Student: The target is a DUF985 domain-containing protein: MEVCVHQRASTLIEKLNLKPHPEGGHFAEVYRSSSTVQPYDDRSERSAVTTIYFLLLAGELSRWHQVCSDELWHHYEGSPLELQLIDPQTWERKCLLLGPEGSGGEAVRVVPGGCWQAARTTGEYTLVGCTVAPGFEYGDYKLFFEDSDEVEEIRRRFPELTGFL

The starting nanobody, numbered sequentially, is: QVQLQESGGGLVQAGGSLRLSCTYSGQTSDIFLMGWFRQAPGKERETVATIDLDDGDTQYADAVKGRFTISRDNAKDTVYLEMNSLKPEDTAVYYCASLIYRLGKGSRWNWGQGTQVTVSS

This is the structural model for those sequences.
Amino acid sequence: MEVCVHQRASTLIEKLNLKPHPEGGHFAEVYRSSSTVQPYDDRSERSAVTTIYFLLLAGELSRWHQVCSDELWHHYEGSPLELQLIDPQTWERKCLLLGPEGSGGEAVRVVPGGCWQAARTTGEYTLVGCTVAPGFEYGDYKLFFEDSDEVEEIRRRFPELTGFL
Amino acid sequence: QVQLQESGGGLVQAGGSLRLSCTYSGQTSDIFLMGWFRQAPGKERETVATIDLDDGDTQYADAVKGRFTISRDNAKDTVYLEMNSLKPEDTAVYYCASLIYRLGKGSRWNWGQGTQVTVSS
């Protein structure tokens, strides 16, 4: 049987004009502030804040990646989302559930800048918002490829989390 | 299956320019994003530039903004990376990559074999 997309997920892709994202899933940029800030670190100026819609379907992943800025995940619709975090300075690992009131998860989760993150839906689909401040640029983003040091550390320290690669 | 063929690498002096080309073929209707990545000796592979094949939107790493330009020739199914004001730190193997999406299965990168760029003083 061919993979069938949940009808609501197909509607969201069309309605919100979502397009495939490099780490997985679909996205669309909702807002990029015209105001700029100088980040605390060595980066050049960034937009003050950016936010996107992000949609994950059953079988899809937000694969292991890192963003320099803090990232806020907001649950909007669909099943709860499993969000995996690793702090590469302490090697502390967390499994967070992002979901609506009553789901056992929280509607808002924060990934501190520099933490490694990955995600998947626990059902047919999950629509979230992802807000990054200082605002997102691809220069701040690192998707971990198969031959990266980060993947090697994940395989070594957290072999149970390689399913997000 | 998508096949990628890179060309245009080589040795160039600092301050010089090179143009990389990547021709894509096969099941190209599944491609939504093309990109150039690089891997310097002893370093991890990093994004250099990407181009959206639908709307032409481009993105660049901070280290190359203003010096490198990604572009596409739809008639030739080819993407280019124009590299100007080259520095020794731009020395790396440069990889063309295509991002393929299949509904319900997600996105996957498909990689070329790479082309060496060496910038000397």
């Amino acid at each position: 049987m061919e993979v069938c997309v949940h009808q609501r997920a197909s509607t969201l892709i069309e309605k919100l004009n979502l397009k495939p994202h490099p780490e997985g899933g679909h996205f669309a940029e909702v807002y990029r502030s015209s105001s700029t800030v100088q980040p605390y670190d060595d980066r050049s100026e960034r937009s003050a804040v950016t936010t996107i819609y992000f949609l994950l379907l059953a079988g899809e992943l937000s694969r292991w990646h890192q963003v320099c800025s803090d990232e806020l995940w907001h649950h909007y619709e669909g099943s709860p989302l499993e969000l995996q975090l690793i702090d590469p300075q302490t090697w502390e690992r967390k499994c967070l559930l992002l979901g609506p009131e009553g789901s056992g998860g929280e509607a808002v989760r924060v990934v501190p800048g520099g933490c490694w993150q990955a995600a998947r839906t626990t059902g047919e689909y999950t629509l979230v918002g992802c807000t990054v401040a200082p605002g997102f640029e691809y220069g701040d983003y690192k998707l971990f490829f198969e031959d990266s040091d980060e993947v090697e550390e994940i395989r070594r320290r957290f072999p149970e989390l390689t399913g997000f690669l | 299956q998508v096949q990628l063929q890179e060309s245009g690498g080589g040795l160039v002096q600092a301050g010089g320019s090179l143009r990389l080309s990547c021709t894509y073929s096969g099941q190209t209707s599944d491609i939504f994003l093309m990109g150039w990545f690089r891997q310097a000796p002893g370093k991890e592979r990093e994004t250099v530039a990407t181009i959206d094949l639908d709307d032409g939107d481009t993105q660049y790493a901070d280290a190359v903004k203003g010096r490198f330009t990604i572009s596409r020739d739809n008639a030739k199914d080819t993407v280019y990376l124009e590299m100007n004001s080259l520095k020794p730190e731009d020395t790396a193997v440069y990889y063309c990559a295509s991002l393929i999406y299949r509904l319900g299965k997600g996105s996957r990168w498909n990689w070329g074999q790479g082309t060496q760029v060496t910038v000397s003083s």

Tutor: Every structure and binding outcome here is a prediction from a modelled interface, not a measurement.

Student: What happens with T50D in the nanobody's CDR2 and L99F in CDR3?

Tutor: T50 grazes the target's Y138, and L99 rests on its P22. The mutant scores above the starting design and becomes the parent. D50 hydrogen-bonds to Y138, while F99 spreads across target P20, H21 and P22. A carboxylate suits a tyrosine hydroxyl and a flat ring suits proline, so either change could help.

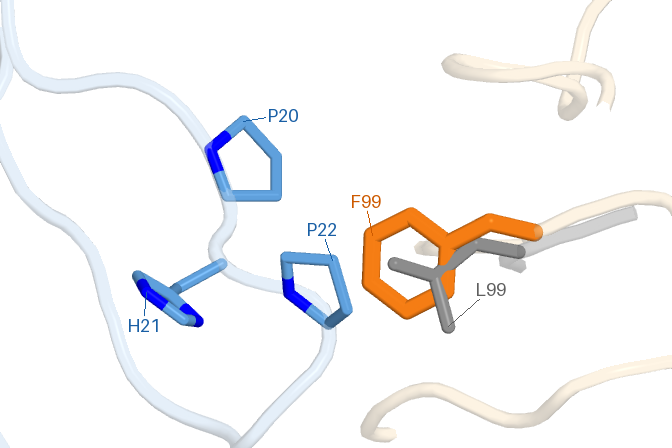
L99F beside target P20, H21 and P22, with the old side chain gray, the new one orange and the target blue. Only one of the repeated predictions is pictured each time, with dashes for its possible hydrogen bonds; some don't hold up in repeat predictions, and the text doesn't count them.

Student: How about L33Q in CDR1 with G104D in CDR3?

Tutor: L33 now leans on target P22, and G104 skims target V3 and V5. Predicted affinity falls. D104 meets V3, but Q33 largely lets go of P22. Both changes put polar groups beside nonpolar side chains, probably a poor match.

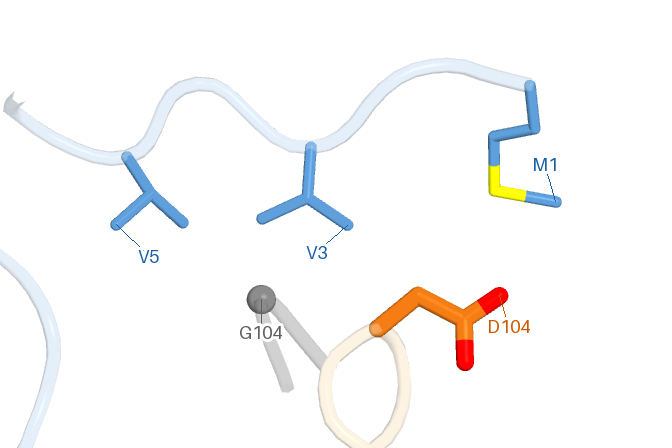
G104D with target M1, V3 and V5.

Student: And D57S in CDR2, with L103V and S107T in CDR3?

Tutor: D57 has no steady partner, L103 touches target V5, and S107 brushes target P22, G24 and R63. This ranks far lower. No reliable placement emerges, so there are no contacts to explain why.

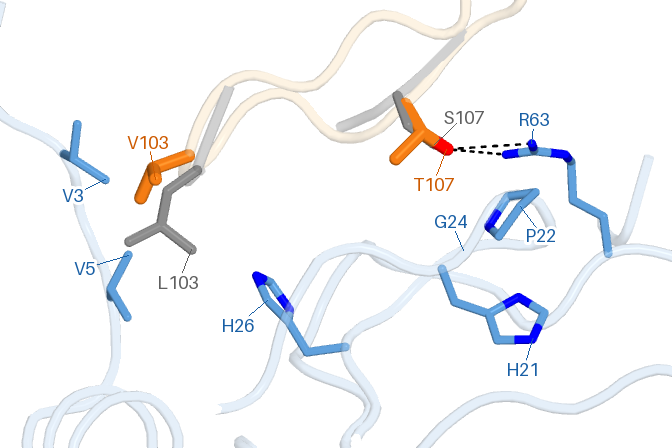
S107T and L103V near target V5, H21, P22 and R63.

Student: What about just L103V and S107T?

Tutor: The same V5 contact and light touches around P22 are at stake. Again the mutant scores far below the parent, with no dependable pose. The drop therefore doesn't require D57S.

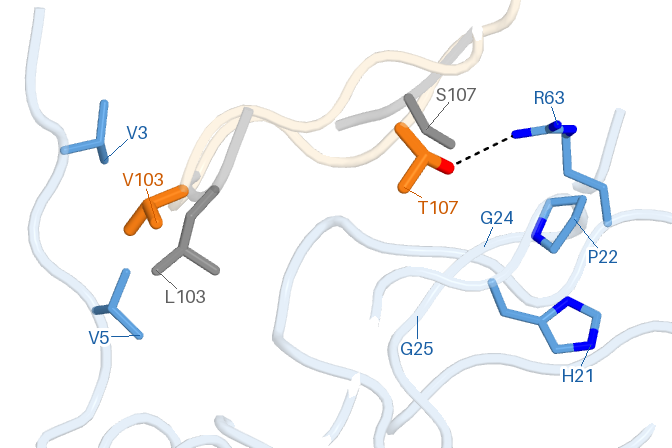
S107T and L103V with target V3, V5, G24 and R63.

Student: Suppose W109I, also in CDR3, joins that pair?

Tutor: W109 lies against target P22 and F145. The modelled interface improves greatly, and all three changes carry forward. V103 holds V5 and I109 holds F145. T107 sits against P22 and hydrogen-bonds to the target's H21 backbone, while its own backbone bonds to R63. Only W109I separates this from the previous mutant, so it is decisive in this combination. Perhaps removing tryptophan lets T107 settle beside P22.

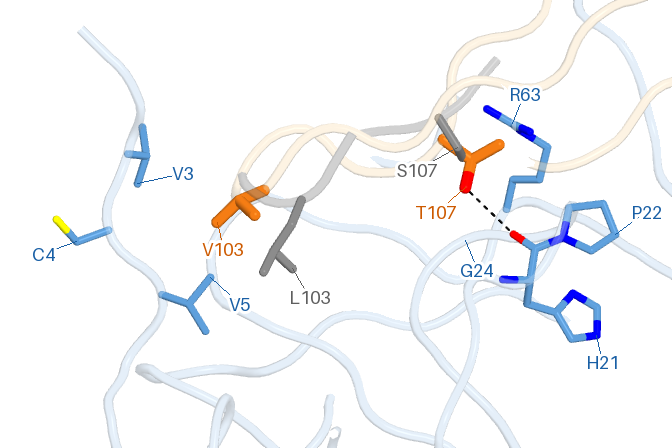
S107T and L103V among target V5, H21, P22 and R63.

Student: What do D50T, D57S and F99V do?

Tutor: In this parent, D50 bonds to target Y138, D57 forms a salt bridge with target K19, and F99 covers P22. Predicted affinity falls sharply. T50 loses Y138 and S57 scarcely reaches K19, though V99 still meets P22. The lost polar bonds and smaller hydrophobic side chain may all contribute.

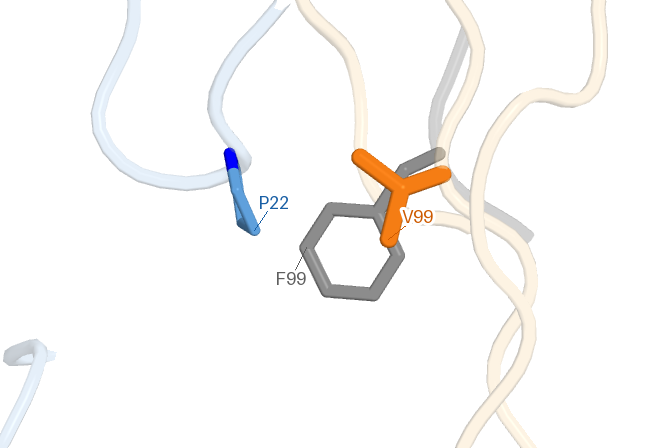
F99V beside target P22.

Student: And F99L with G106L, both in CDR3?

Tutor: F99 contacts target P22, while G106 only just reaches target E60. The mutant ranks lower. L99 keeps P22 and L106 meets target E60 and L61, but the binder's T107 loses its hold on H21 and P22. Replacing a flexible glycine may pull that neighbour out of place, though F99L could share the blame.

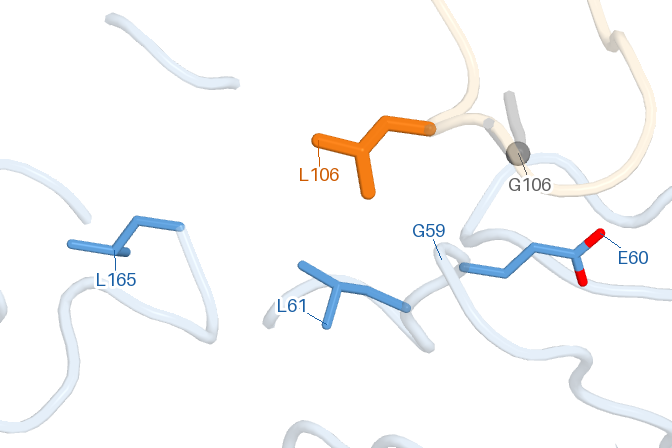
G106L with target G59, E60 and L61.

Student: What about F32H, D52F and R102H, one in each CDR?

Tutor: F32 spans target P20, H21 and P22, D52 pairs with K19, and R102 has no lasting contact. The modelled interface deteriorates. H32 retains only P20, F52 lies against target K19 and F27, and H102 grazes E60. The new ring contacts apparently cannot repay a lost salt bridge and thinner proline coverage.

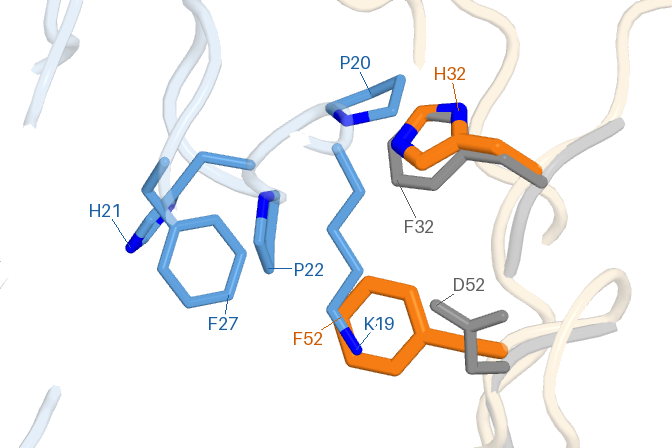
F32H and D52F near target K19, P20, P22 and F27.

Student: How do Y101W and I109Y in CDR3 fare?

Tutor: Y101 touches target P20 and H26 and hydrogen-bonds to E60; I109 touches F145. Predicted affinity rises, making this the parent. W101 keeps P20, H26 and the E60 bond, and extends to target L57. Y109 retains F145, adds R63 and bonds to the target's E146 backbone. Each offers a broad ring with a hydrogen-bond donor, so either may contribute. Evidently position 109 can accommodate a ring alongside T107.

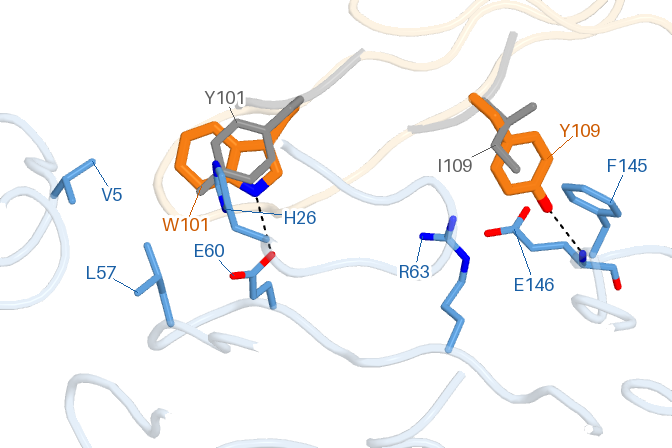
Y101W and I109Y with target H26, L57, E60, R63, F145 and E146.

Student: What follows from F32L, L33F and Y109F?

Tutor: F32 covers target P20 through P22, L33 meets P22, and Y109 engages R63, F145 and E146. The mutant scores far below the parent. L32 keeps only P20, and F33 trades P22 for K19. F109 touches target P22, R63, L143 and F145, but has no hydroxyl for E146. That missing bond and CDR1's retreat from P22 are both plausible causes.

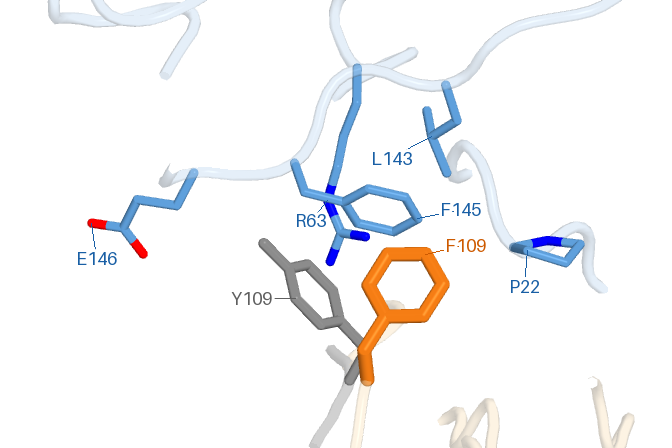
Y109F with target P22, R63, L143, F145 and E146.

Student: And D50T, W101Y and T107N?

Tutor: D50 holds target Y138; W101 contacts P20, H26, L57 and E60; T107 engages H21, P22 and R63. This ranks lower. T50 releases Y138, and Y101 gives up L57 and E60. N107 preserves the H21 bond and meets G24, but loses P22 and R63. Threonine's combination of hydroxyl and methyl may fit better there, though the effects can't be separated.

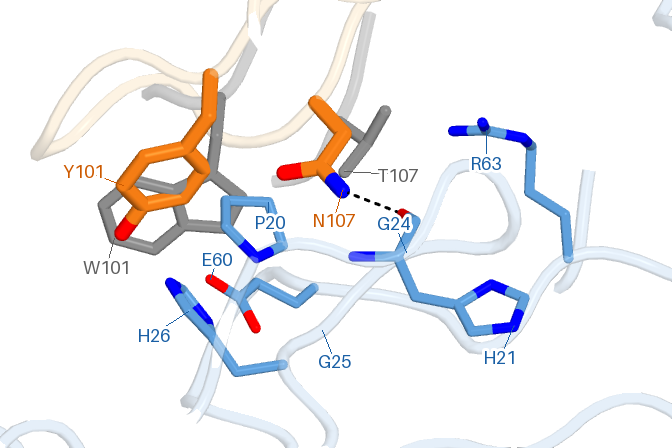
T107N and W101Y near target P20, H21, G24, H26 and E60.

Student: What if F32L comes with D55S and D57L in CDR2?

Tutor: F32 lies along target P20 through P22, and both aspartates pair with K19. The modelled interface deteriorates badly, leaving no trustworthy pose. Stripping negative charge from around the lysine while shrinking residue 32 could be responsible, but that is only inference.

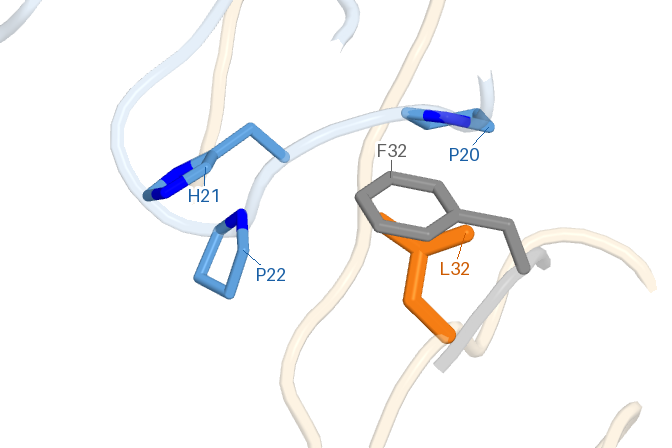
F32L beside target P20, H21 and P22.

Student: How about W101Q, G104R and Y109P?

Tutor: W101 sits among target P20, H26, L57 and E60; G104 skims V3, A58 and G59; Y109 meets R63, F145 and E146. Predicted affinity falls steeply. Q101 keeps just the E60 bond, P109 just F145, and R104 makes only glancing contact. The binder's V103 also loses target C4 and V5. A hydrogen bond alone seems a poor substitute for ring surface.

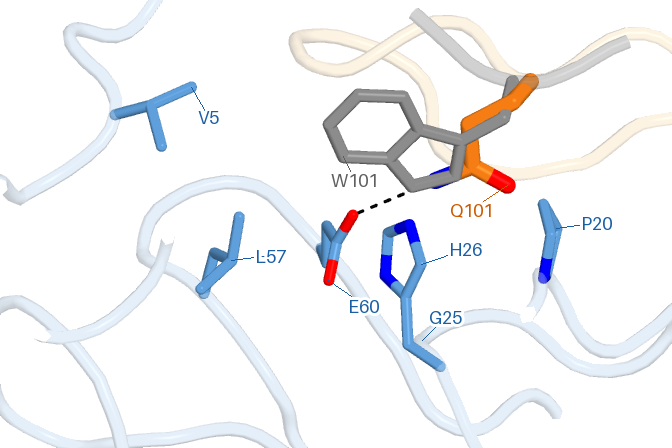
W101Q with target P20, H26, L57 and E60.

Student: And F32T with T107W?

Tutor: Both original residues touch target H21 and P22, with F32 also reaching P20 and T107 reaching R63. The mutant ranks far lower and cannot be placed with confidence. Tryptophan may crowd the site while threonine covers too little, but no contacts confirm this.

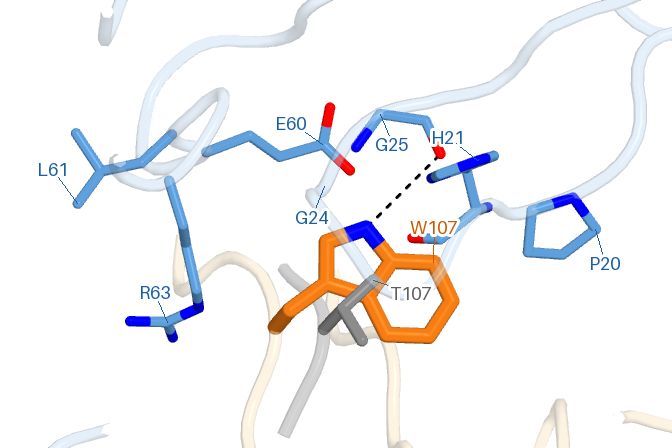
T107W near target H21, G24, E60 and R63.

Student: What about W101T, G104S and T107F?

Tutor: W101 contacts target P20, H26, L57 and E60, G104 lightly touches V3, A58 and G59, and T107 bonds to H21 and R63. This scores far below the parent. The pose shifts: T101 hardly reaches P20, S104 has no stable partner, and F107 merely leans on R63. The binder's V103 leaves target V3 through V5. Too little bulk at 101 and too much at 107 probably unseat the loop.

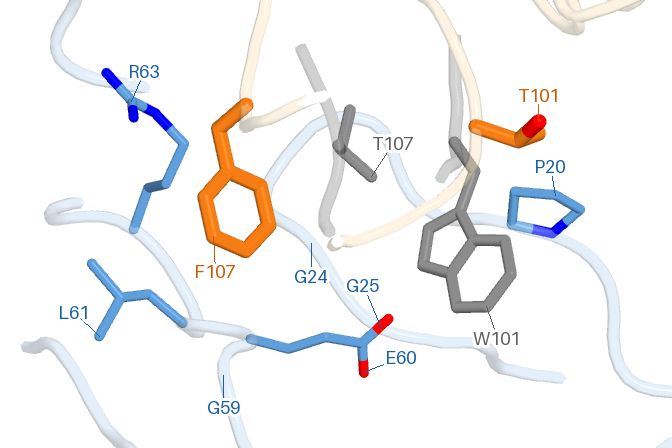
T107F and W101T with target P20, G24, E60 and R63.

Student: And D52A with W101H?

Tutor: D52 pairs with target K19, and W101 links P20, H26, L57 and E60. Predicted affinity falls. A52 loses K19, as does the binder's D57. H101 contacts target P20, G25 and H26 but misses L57 and E60. Reduced charge pairing and a smaller ring are both likely costs.

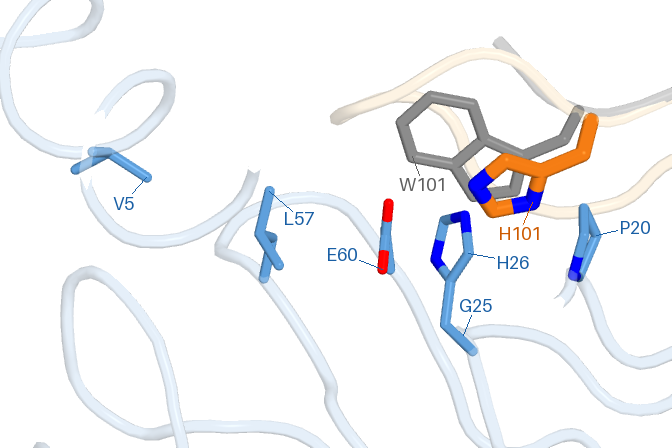
W101H with target P20, G25, H26, L57 and E60.

Student: Which design is best overall?

Tutor: The parent formed by Y101W and I109Y, which ranks far higher than the start. Its net changes are T50D, L99F, Y101W, L103V, S107T and W109Y: QVQLQESGGGLVQAGGSLRLSCTYSGQTSDIFLMGWFRQAPGKERETVADIDLDDGDTQYADAVKGRFTISRDNAKDTVYLEMNSLKPEDTAVYYCASFIWRVGKGTRYNWGQGTQVTVSS

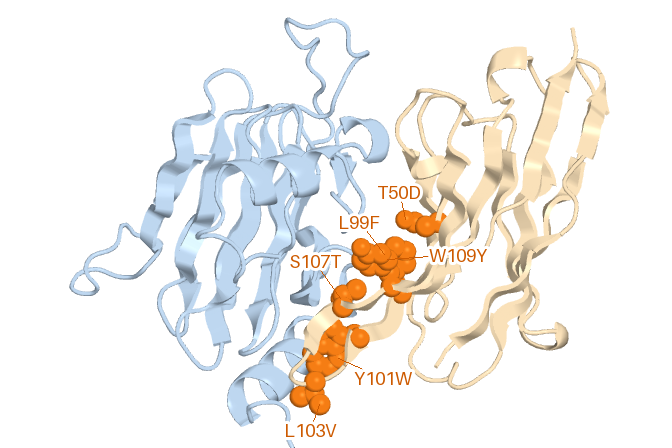
The final complex, with the target pale blue, the binder pale orange and side chains that differ from the start as orange spheres.

Student: So what does this target want from a binder?

Tutor: The predictions favor hydrophobic cover for target P20 through P22, supplied by binder F32, L33 and F99, with compact T107 bonding to H21. They favor aspartates at binder 52, 55 and 57 around target K19, and at 50 for Y138. Rings that also donate hydrogen bonds suit 101 and 109: tryptophan toward target H26, L57 and E60, and tyrosine toward R63, F145 and E146. Binder V103 covers target V3 through V5, while framework F37 and W111 meet F145.

They disfavor shrinking the rings at 32, 99 or 101, removing those aspartates, replacing the glycines at 104 and 106, putting bulk at 107, or combining W109 with V103 and T107. Since the changes come in groups, most single-position preferences remain inferences.